Shaping a minibinder against an ASCH domain protein

A tryptophan on one helix of the target meets both helices of a 64-residue minibinder. The target is an ASCH domain-containing protein from a viral metagenome, and the sequence here may be one domain of it. All structures and outcomes below are computed predictions that no measurement has verified.

Target sequence: MMQISFSWTTPALFVEDLALRKSETRRDWKAKHAAKFRNGALVQAWDKQARFGGKKVAIIRLTKDPYQEPLCDIPGNAWYREGFEYLQRMCLRVDGVTPWELWSSWKLSDETMWVVEFELVQDLREDIQATEYATPLMVFK

Starting binder: MREYTPEEAEALAARLERMMQDSNRALRRVVKRRKGITEEEYQRLKARLRRSLPETFREIAERV

Computed backbone of the complex, before any changes:
């Protein structure tokens, strides 16, 4: 089963409102790597790579074969499908910048990226939360 | 309904202003990275940013 790490956008994978839930991601993959992913494939979603202390947080299913798209041609609805509207509303940063600043940098880029569209199949955070039950962030305030 | 209370309209305008500030930061970063950008290239980059605005915010931006 292939893996995708989401890092700062991880919270958007689990938004209850489907209009705000992250359902696609853009990656600077090589074509050989992109070819390992197919429509209907189950993929592990990680909150960062395992070698950096990441945890598996979800199972997702691809809804299309990955395809290439210039970043400057990103469609307007991708603002929602990338989960950026949710992250913006929650005042969460992506690698130190606001989601809108990141989105703007994408529109200004000449790079072409692989687009991966997916849906949430299983939330695995309960397993992680049970393991880390003593963490004060979950219990206090 | 497409009507907003005064409070809602003020919040949307404030959000748009912050978004435009964020876009300008991204644009300044690109301009600094690119050597010798022309005024024409600069205006083309600004047009890319306008294309990315959601419909609601585009309407508000044009009213200012």
């Amino acid at each position: 089963m292939m893996q995708i790490s989401f890092s700062w956008t991880t919270p958007a994978l689990f938004v209850e409102d489907l209009a705000l839930r992250k359902s696609e991601t853009r990656r600077d993959w090589k074509a050989k790597h992109a070819a390992k992913f197919r429509n209907g494939a189950l993929v592990q979603a990680w909150d960062k790579q395992a070698r950096f202390g990441g945890k598996k947080v979800a199972i997702i299913r691809l809804t299309k074969d990955p395809y290439q798209e210039p970043l400057c041609d990103i469609p307007g609805n991708a603002w929602y499908r990338e989960g950026f509207e949710y992250l913006q509303r929650m005042c969460l940063r992506v690698d130190g910048v606001t989601p809108w600043e990141l989105w703007s940098s994408w529109k200004l880029s000449d790079e072409t990226m692989w687009v991966v569209e997916f849906e949430l199949v299983q939330d695995l955070r309960e397993d992680i939360q049970a393991t880390e039950y003593a963490t004060p962030l979950m219990v206090f305030k | 309904m497409r009507e907003y209370t005064p409070e809602e309209a003020e919040a949307l305008a404030a959000r748009l202003e912050r978004m435009m500030q964020d876009s300008n930061r991204a644009l300044r970063r690109v301009v600094k990275r690119r050597k010798g950008i022309t005024e024409e290239e600069y205006q083309r980059l600004k047009a890319r940013l306008r294309r990315s605005l959601p419909e609601t915010f585009r309407e508000i931006a044009e009213r200012v």

That tryptophan is Trp100, and like every residue numbered above 64 it belongs to the target. Substitutions are always in the binder. Each candidate is built from the best design so far, the incumbent, and compared with it.

The first candidate changes Arg29 to Met and Leu45 to Arg. Arg29 forms a salt bridge with Glu101, and Leu45 rests against Leu108. The result is far inferior by the score, with no reliable bound arrangement. Losing a charge pair or putting a charge beside a leucine could each be responsible.

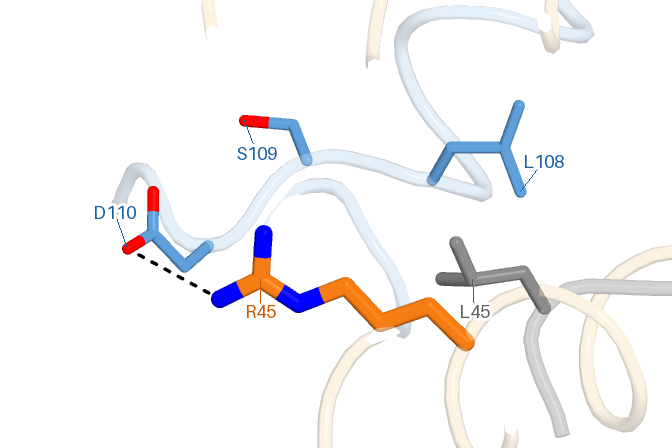
Leu45 to Arg near target Leu108, Ser109 and Asp110, with the old side chain gray, the new one orange and target residues blue. Throughout, dashed lines are the polar contacts of just the one model drawn; only those that persist from model to model count as bonds in the text.

Val30, another neighbor of Leu108, is changed to His. Predicted binding is about the same, and the incumbent stays. Histidine keeps the Leu108 contact, suggesting some tolerance here, although binder Arg34 and Arg48 lose their salt bridges to Asp110.

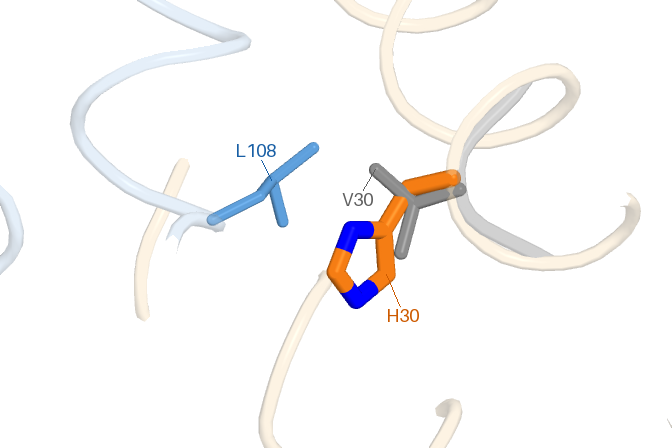
Val30 to His beside target Leu108.

Leu27 to Ile alters a further side chain lying against Leu108. This candidate is predicted to bind more weakly. Isoleucine only grazes Leu108, probably because branching nearer the backbone changes its reach. Equally hydrophobic residues need not be interchangeable.

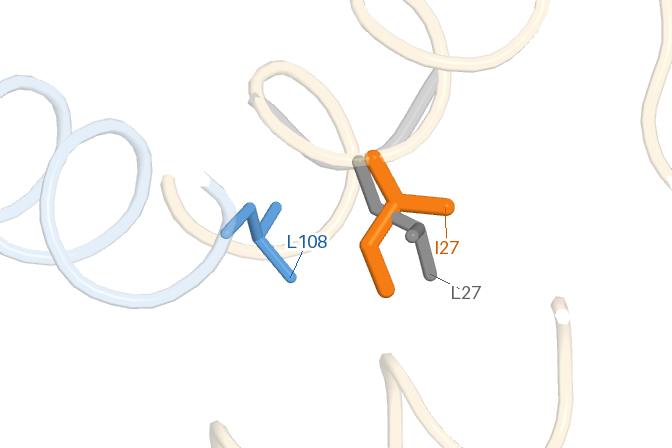
Leu27 to Ile beside target Leu108.

Leu53 to His replaces a residue that leans on Trp100. It is computed to be strongly unfavorable, and the binder cannot be placed with confidence. A polar ring may be a poor replacement for leucine against the indole.

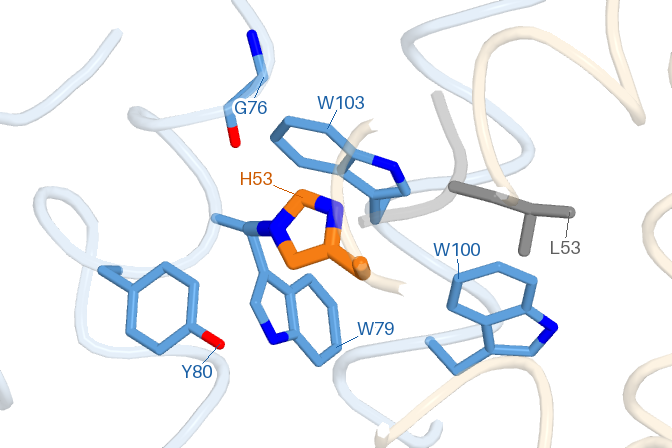
Leu53 to His among target Trp79, Tyr80, Trp100 and Trp103.

The next candidate pairs Arg25 to Glu with Leu45 to Phe. Arg25 makes a salt bridge to Glu101, while Leu45 touches Leu108. It is expected to be a weaker binder. Glu25 stays against Glu101 without the bridge. Phe45 reaches Ser104 and Lys107 as well as Leu108, but binder Leu27 loses its contact there. Either the charge reversal or the larger ring could account for the loss.

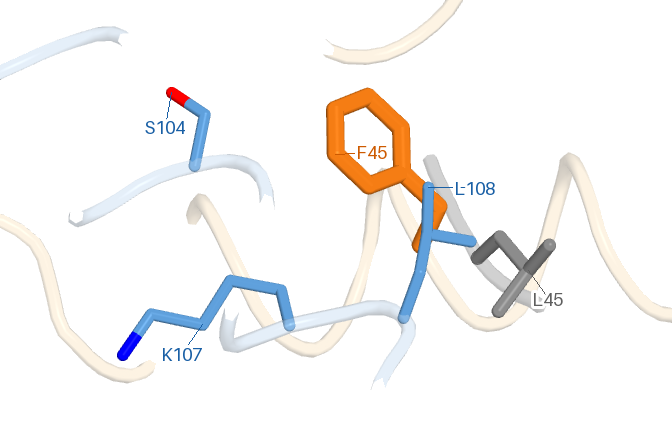
Leu45 to Phe with target Ser104, Lys107 and Leu108.

Glu59 to Leu changes a position on the second helix that has no lasting contact with the target. The candidate is predicted to bind much more tightly and becomes the incumbent. Leu59 settles against Gly76 and Asn77, binder Thr56 now meets Trp79 and Trp100, and Ile60 meets Trp79, while Ser52 and Pro54 give up some packing. Replacing a charge with a hydrophobic group plausibly lets this stretch of helix lie against the aromatic patch. Positions outside an interface can thus extend it.

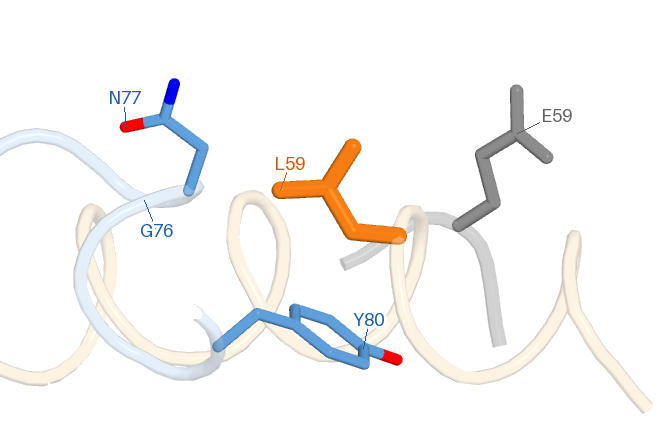
Glu59 to Leu near target Gly76, Asn77 and Tyr80, with the old binder laid onto the new pose.

Ala26, on the first helix against Ser104 and Ser105, is changed to Tyr. This is far inferior by the score, and no dependable complex emerges. The helices probably approach too closely here to admit a ring.

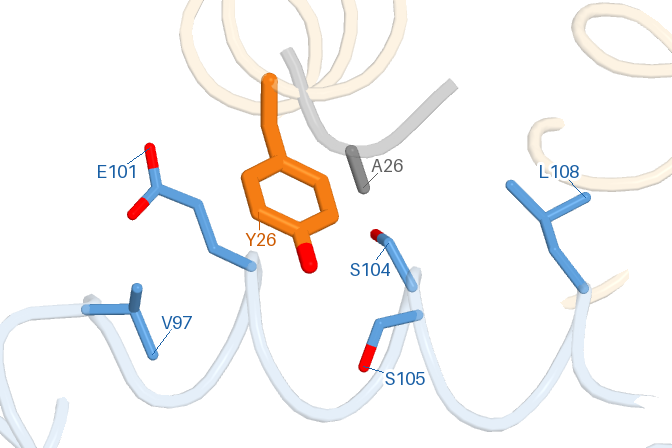
Ala26 to Tyr facing target Glu101, Ser104, Ser105 and Leu108.

Ser23 to Leu comes with Thr56 to Tyr. Ser23 hydrogen-bonds to Trp100 and Ser104, and Thr56 lies against Trp79 and Trp100. The pair is computed to be highly unfavorable, leaving the binding mode uncertain. Both substitutions add bulk and one removes a hydrogen-bonding serine, so crowding and lost bonds are both possible causes.

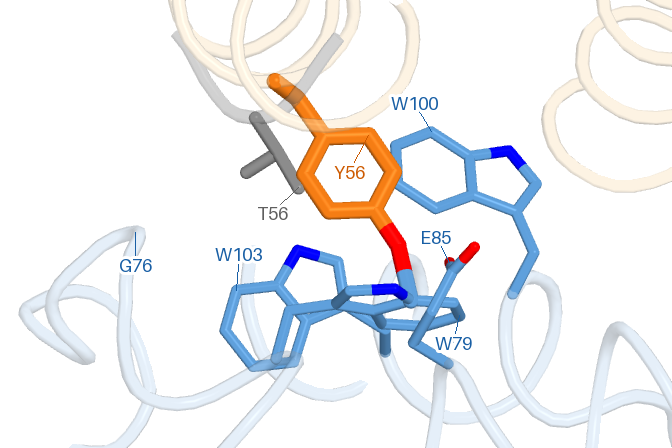
Thr56 to Tyr among target Trp79, Glu85, Trp100 and Trp103.

Another candidate changes Ser23 to Tyr and Leu53 to His, both at residues touching Trp100. It is expected to be a much weaker binder and finds no convincing placement. His53 was already damaging alone, so this says little about Tyr23 itself.

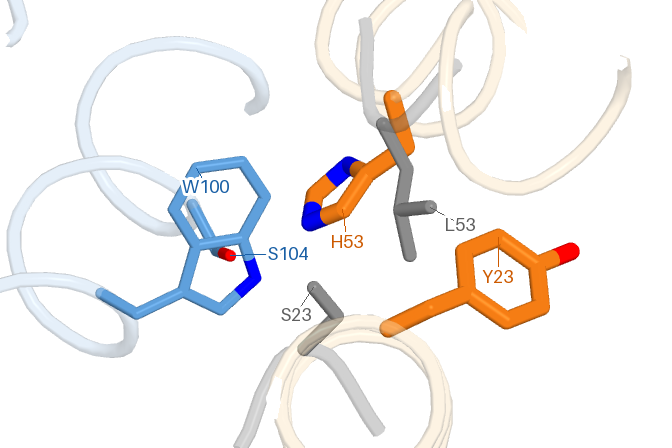
Ser23 to Tyr and Leu53 to His near target Trp100 and Ser104, with the variant laid onto the earlier pose.

Arg15 to Phe is combined with Ser52 to Met. Arg15 forms a salt bridge with Glu85, and Ser52 touches Lys107. The candidate is predicted to bind far more weakly. Phe15 finds no steady partner. Met52 reaches Trp100, Ser104 and Lys107, but binder Leu53 loses Trp100 and Thr56 loses Trp79. The missing bridge may matter, or methionine may displace its neighbors.

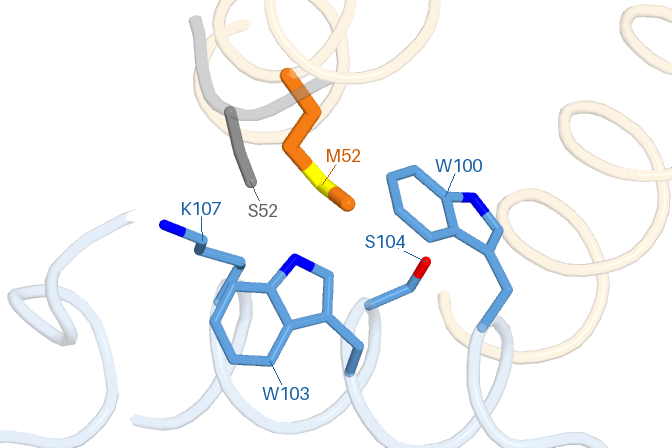
Ser52 to Met with target Trp100, Trp103, Ser104 and Lys107.

Val30 to His returns alongside Thr56 to Val. The old residues touch Leu108 and the Trp79 and Trp100 pair, respectively. This candidate is superior by the score, and both substitutions join Leu59 in the incumbent. His30 retains Leu108, while Val56 adds Trp103 to the tryptophans it touches. Binder Ser52 gains a hydrogen bond to Trp103, and Glu55 gains one to the Gly76 backbone. Since His30 alone was neutral in the starting design, Val56 is the likelier contributor. Valine keeps threonine's shape but trades its hydroxyl for a methyl, which should suit aromatic surroundings.

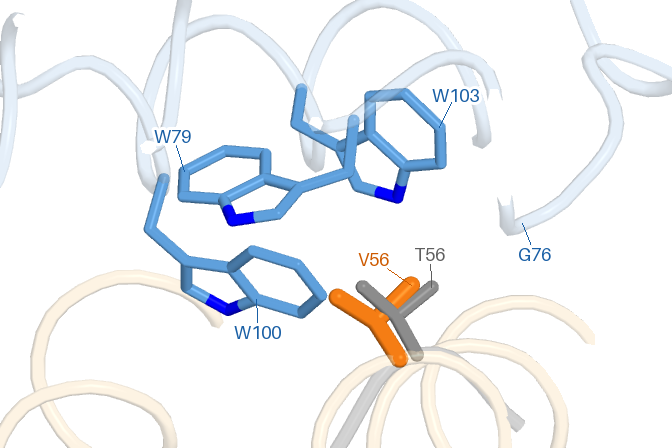
Thr56 to Val among target Gly76, Trp79, Trp100 and Trp103.

Next come Ser52 to Ile and Leu59 to Gln. Ser52 bonds to Trp103 and touches Lys107, and Leu59 rests on Gly76. The combination is computed to be unfavorable. Ile52 contacts Trp100 and Lys107 but lacks the hydrogen bond, while Gln59 bonds to the Gly76 backbone and meets Tyr80. Binder Arg48 loses its bonds to the backbone of Leu108 and Ser109. The new contacts apparently do not repay the losses, though neither substitution can be singled out.

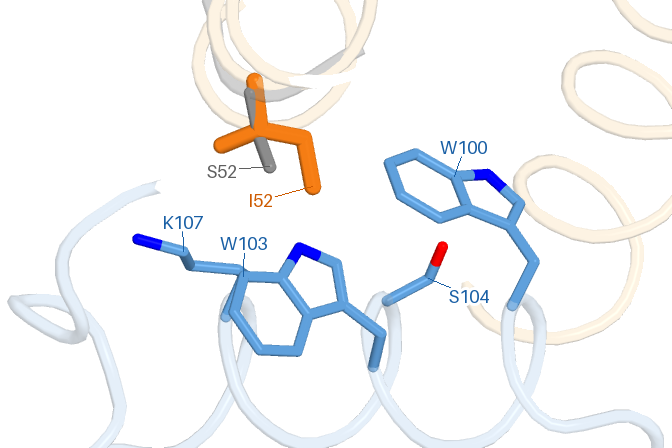
Ser52 to Ile with target Trp100, Trp103, Ser104 and Lys107.

Ser52, the partner of Trp103 and Lys107, is then changed on its own to Arg. The candidate is far inferior by the score, with no trustworthy docking. A long cation probably fits badly beside Lys107. All the replacements tried here are consistent with a preference for a small hydrogen-bonding residue.

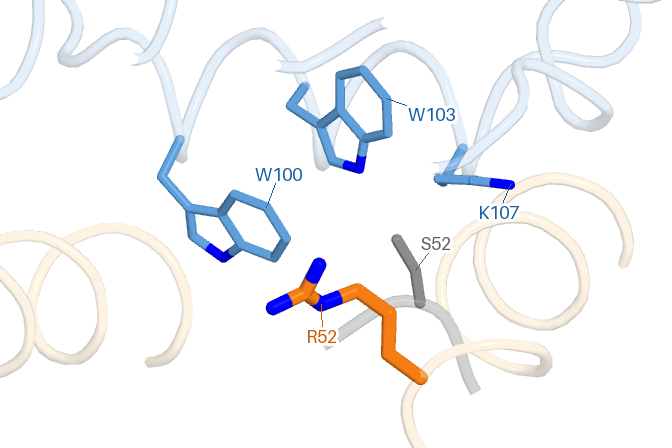
Ser52 to Arg near target Trp100, Trp103 and Lys107, with the variant laid onto the earlier pose.

Met19 to Gln is paired with Arg63 to Leu. Met19 lies against Trp100 and hydrogen-bonds to it through the binder backbone, and Arg63 touches Tyr80. This is expected to be a much weaker binder. Both new residues keep those interactions, so the contacts do not explain the drop.

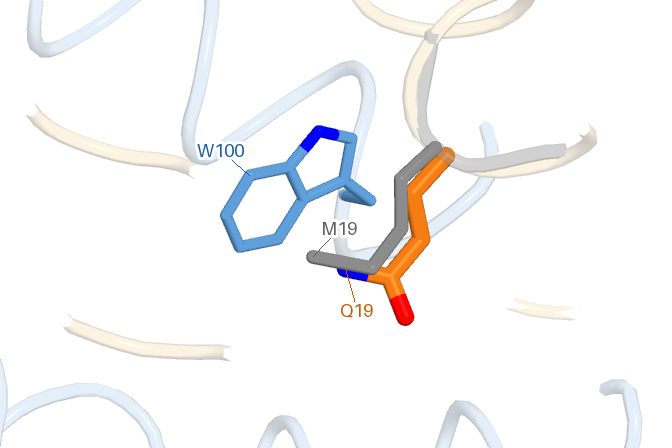
Met19 to Gln beside target Trp100.

Met19 to Leu is tried with Glu55 to Asn. Met19 again starts against Trp100, and Glu55 touches Gly76 and bonds to its backbone. The pair is computed to be very unfavorable, and the complex is not reliably modelled. Methionine's long, flexible, nonpolar chain may be needed, or asparagine may be too short to reach Gly76.

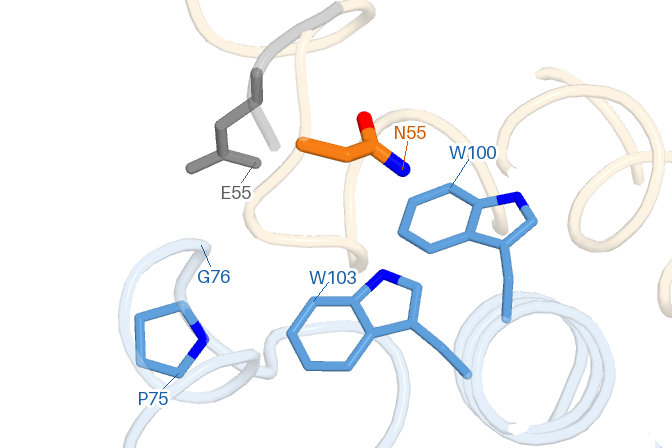
Glu55 to Asn near target Pro75, Gly76, Trp100 and Trp103, with the variant laid onto the earlier pose.

Asp22 to His replaces a residue that hydrogen-bonds to Thr98 and touches Trp100 and the like-charged Glu101. The candidate is predicted to bind far more weakly. The binder shifts, His22 merely brushes Asp95, and Arg29 loses its bridge to Glu101. Aspartate's fit and hydrogen bond seem to outweigh any repulsion.

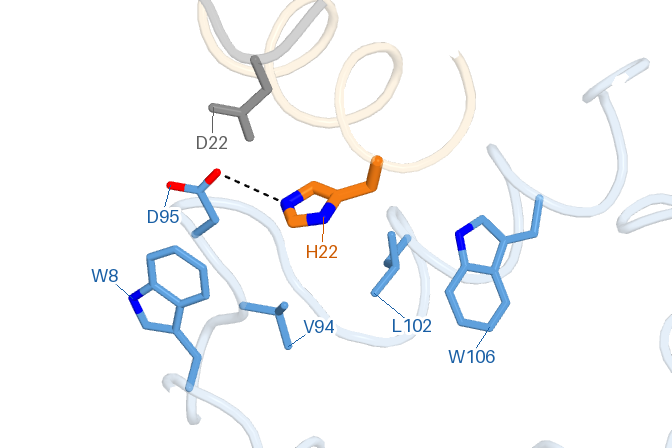
Asp22 to His near target Trp8, Val94, Asp95, Leu102 and Trp106, with the old binder laid onto the new pose.

The best design carries Val30 to His, Thr56 to Val and Glu59 to Leu. It is far superior to the start by the score, and its interface is predicted with confidence.

Final binder: MREYTPEEAEALAARLERMMQDSNRALRRHVKRRKGITEEEYQRLKARLRRSLPEVFRLIAERV

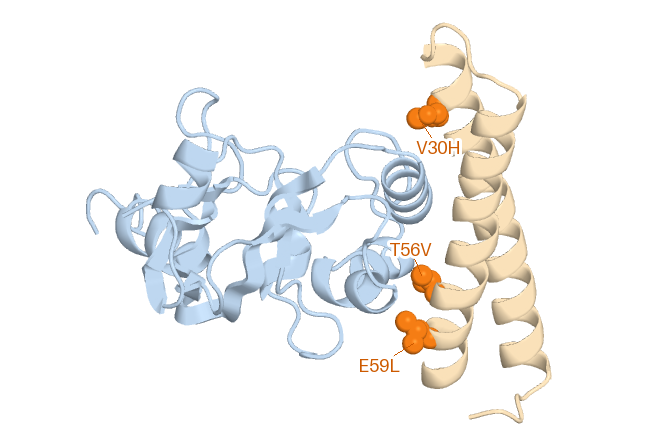
The final complex, with the target pale blue, the binder pale orange and side chains that differ from the start as orange spheres.

Against this target, the predictions favor moderately sized hydrophobic side chains over the tryptophan patch and its rim: binder Met19 and Leu53 on Trp100, Val56 among Trp79, Trp100 and Trp103, Ile60 on Trp79, and Leu59 on Gly76. Around Leu108 they favor keeping Leu27 and Leu45, while position 30 accepts valine or histidine. Close approaches appear to need small residues, namely Ala26 and the hydrogen-bonding Asp22, Ser23 and Ser52. The best design also retains arginines opposite the target's acids, with Arg15 at Glu85, Arg25 and Arg29 at Glu101, and Arg48 at Asp110, although none was tested alone.

The predictions argue against bulk at positions 26 and 52, histidine at 22 or 53, and isoleucine at 27. Less certainly, because the substitutions came in pairs, they also discourage enlarging positions 23 and 56, replacing Met19, or giving up the salt bridges to Glu85 and Glu101.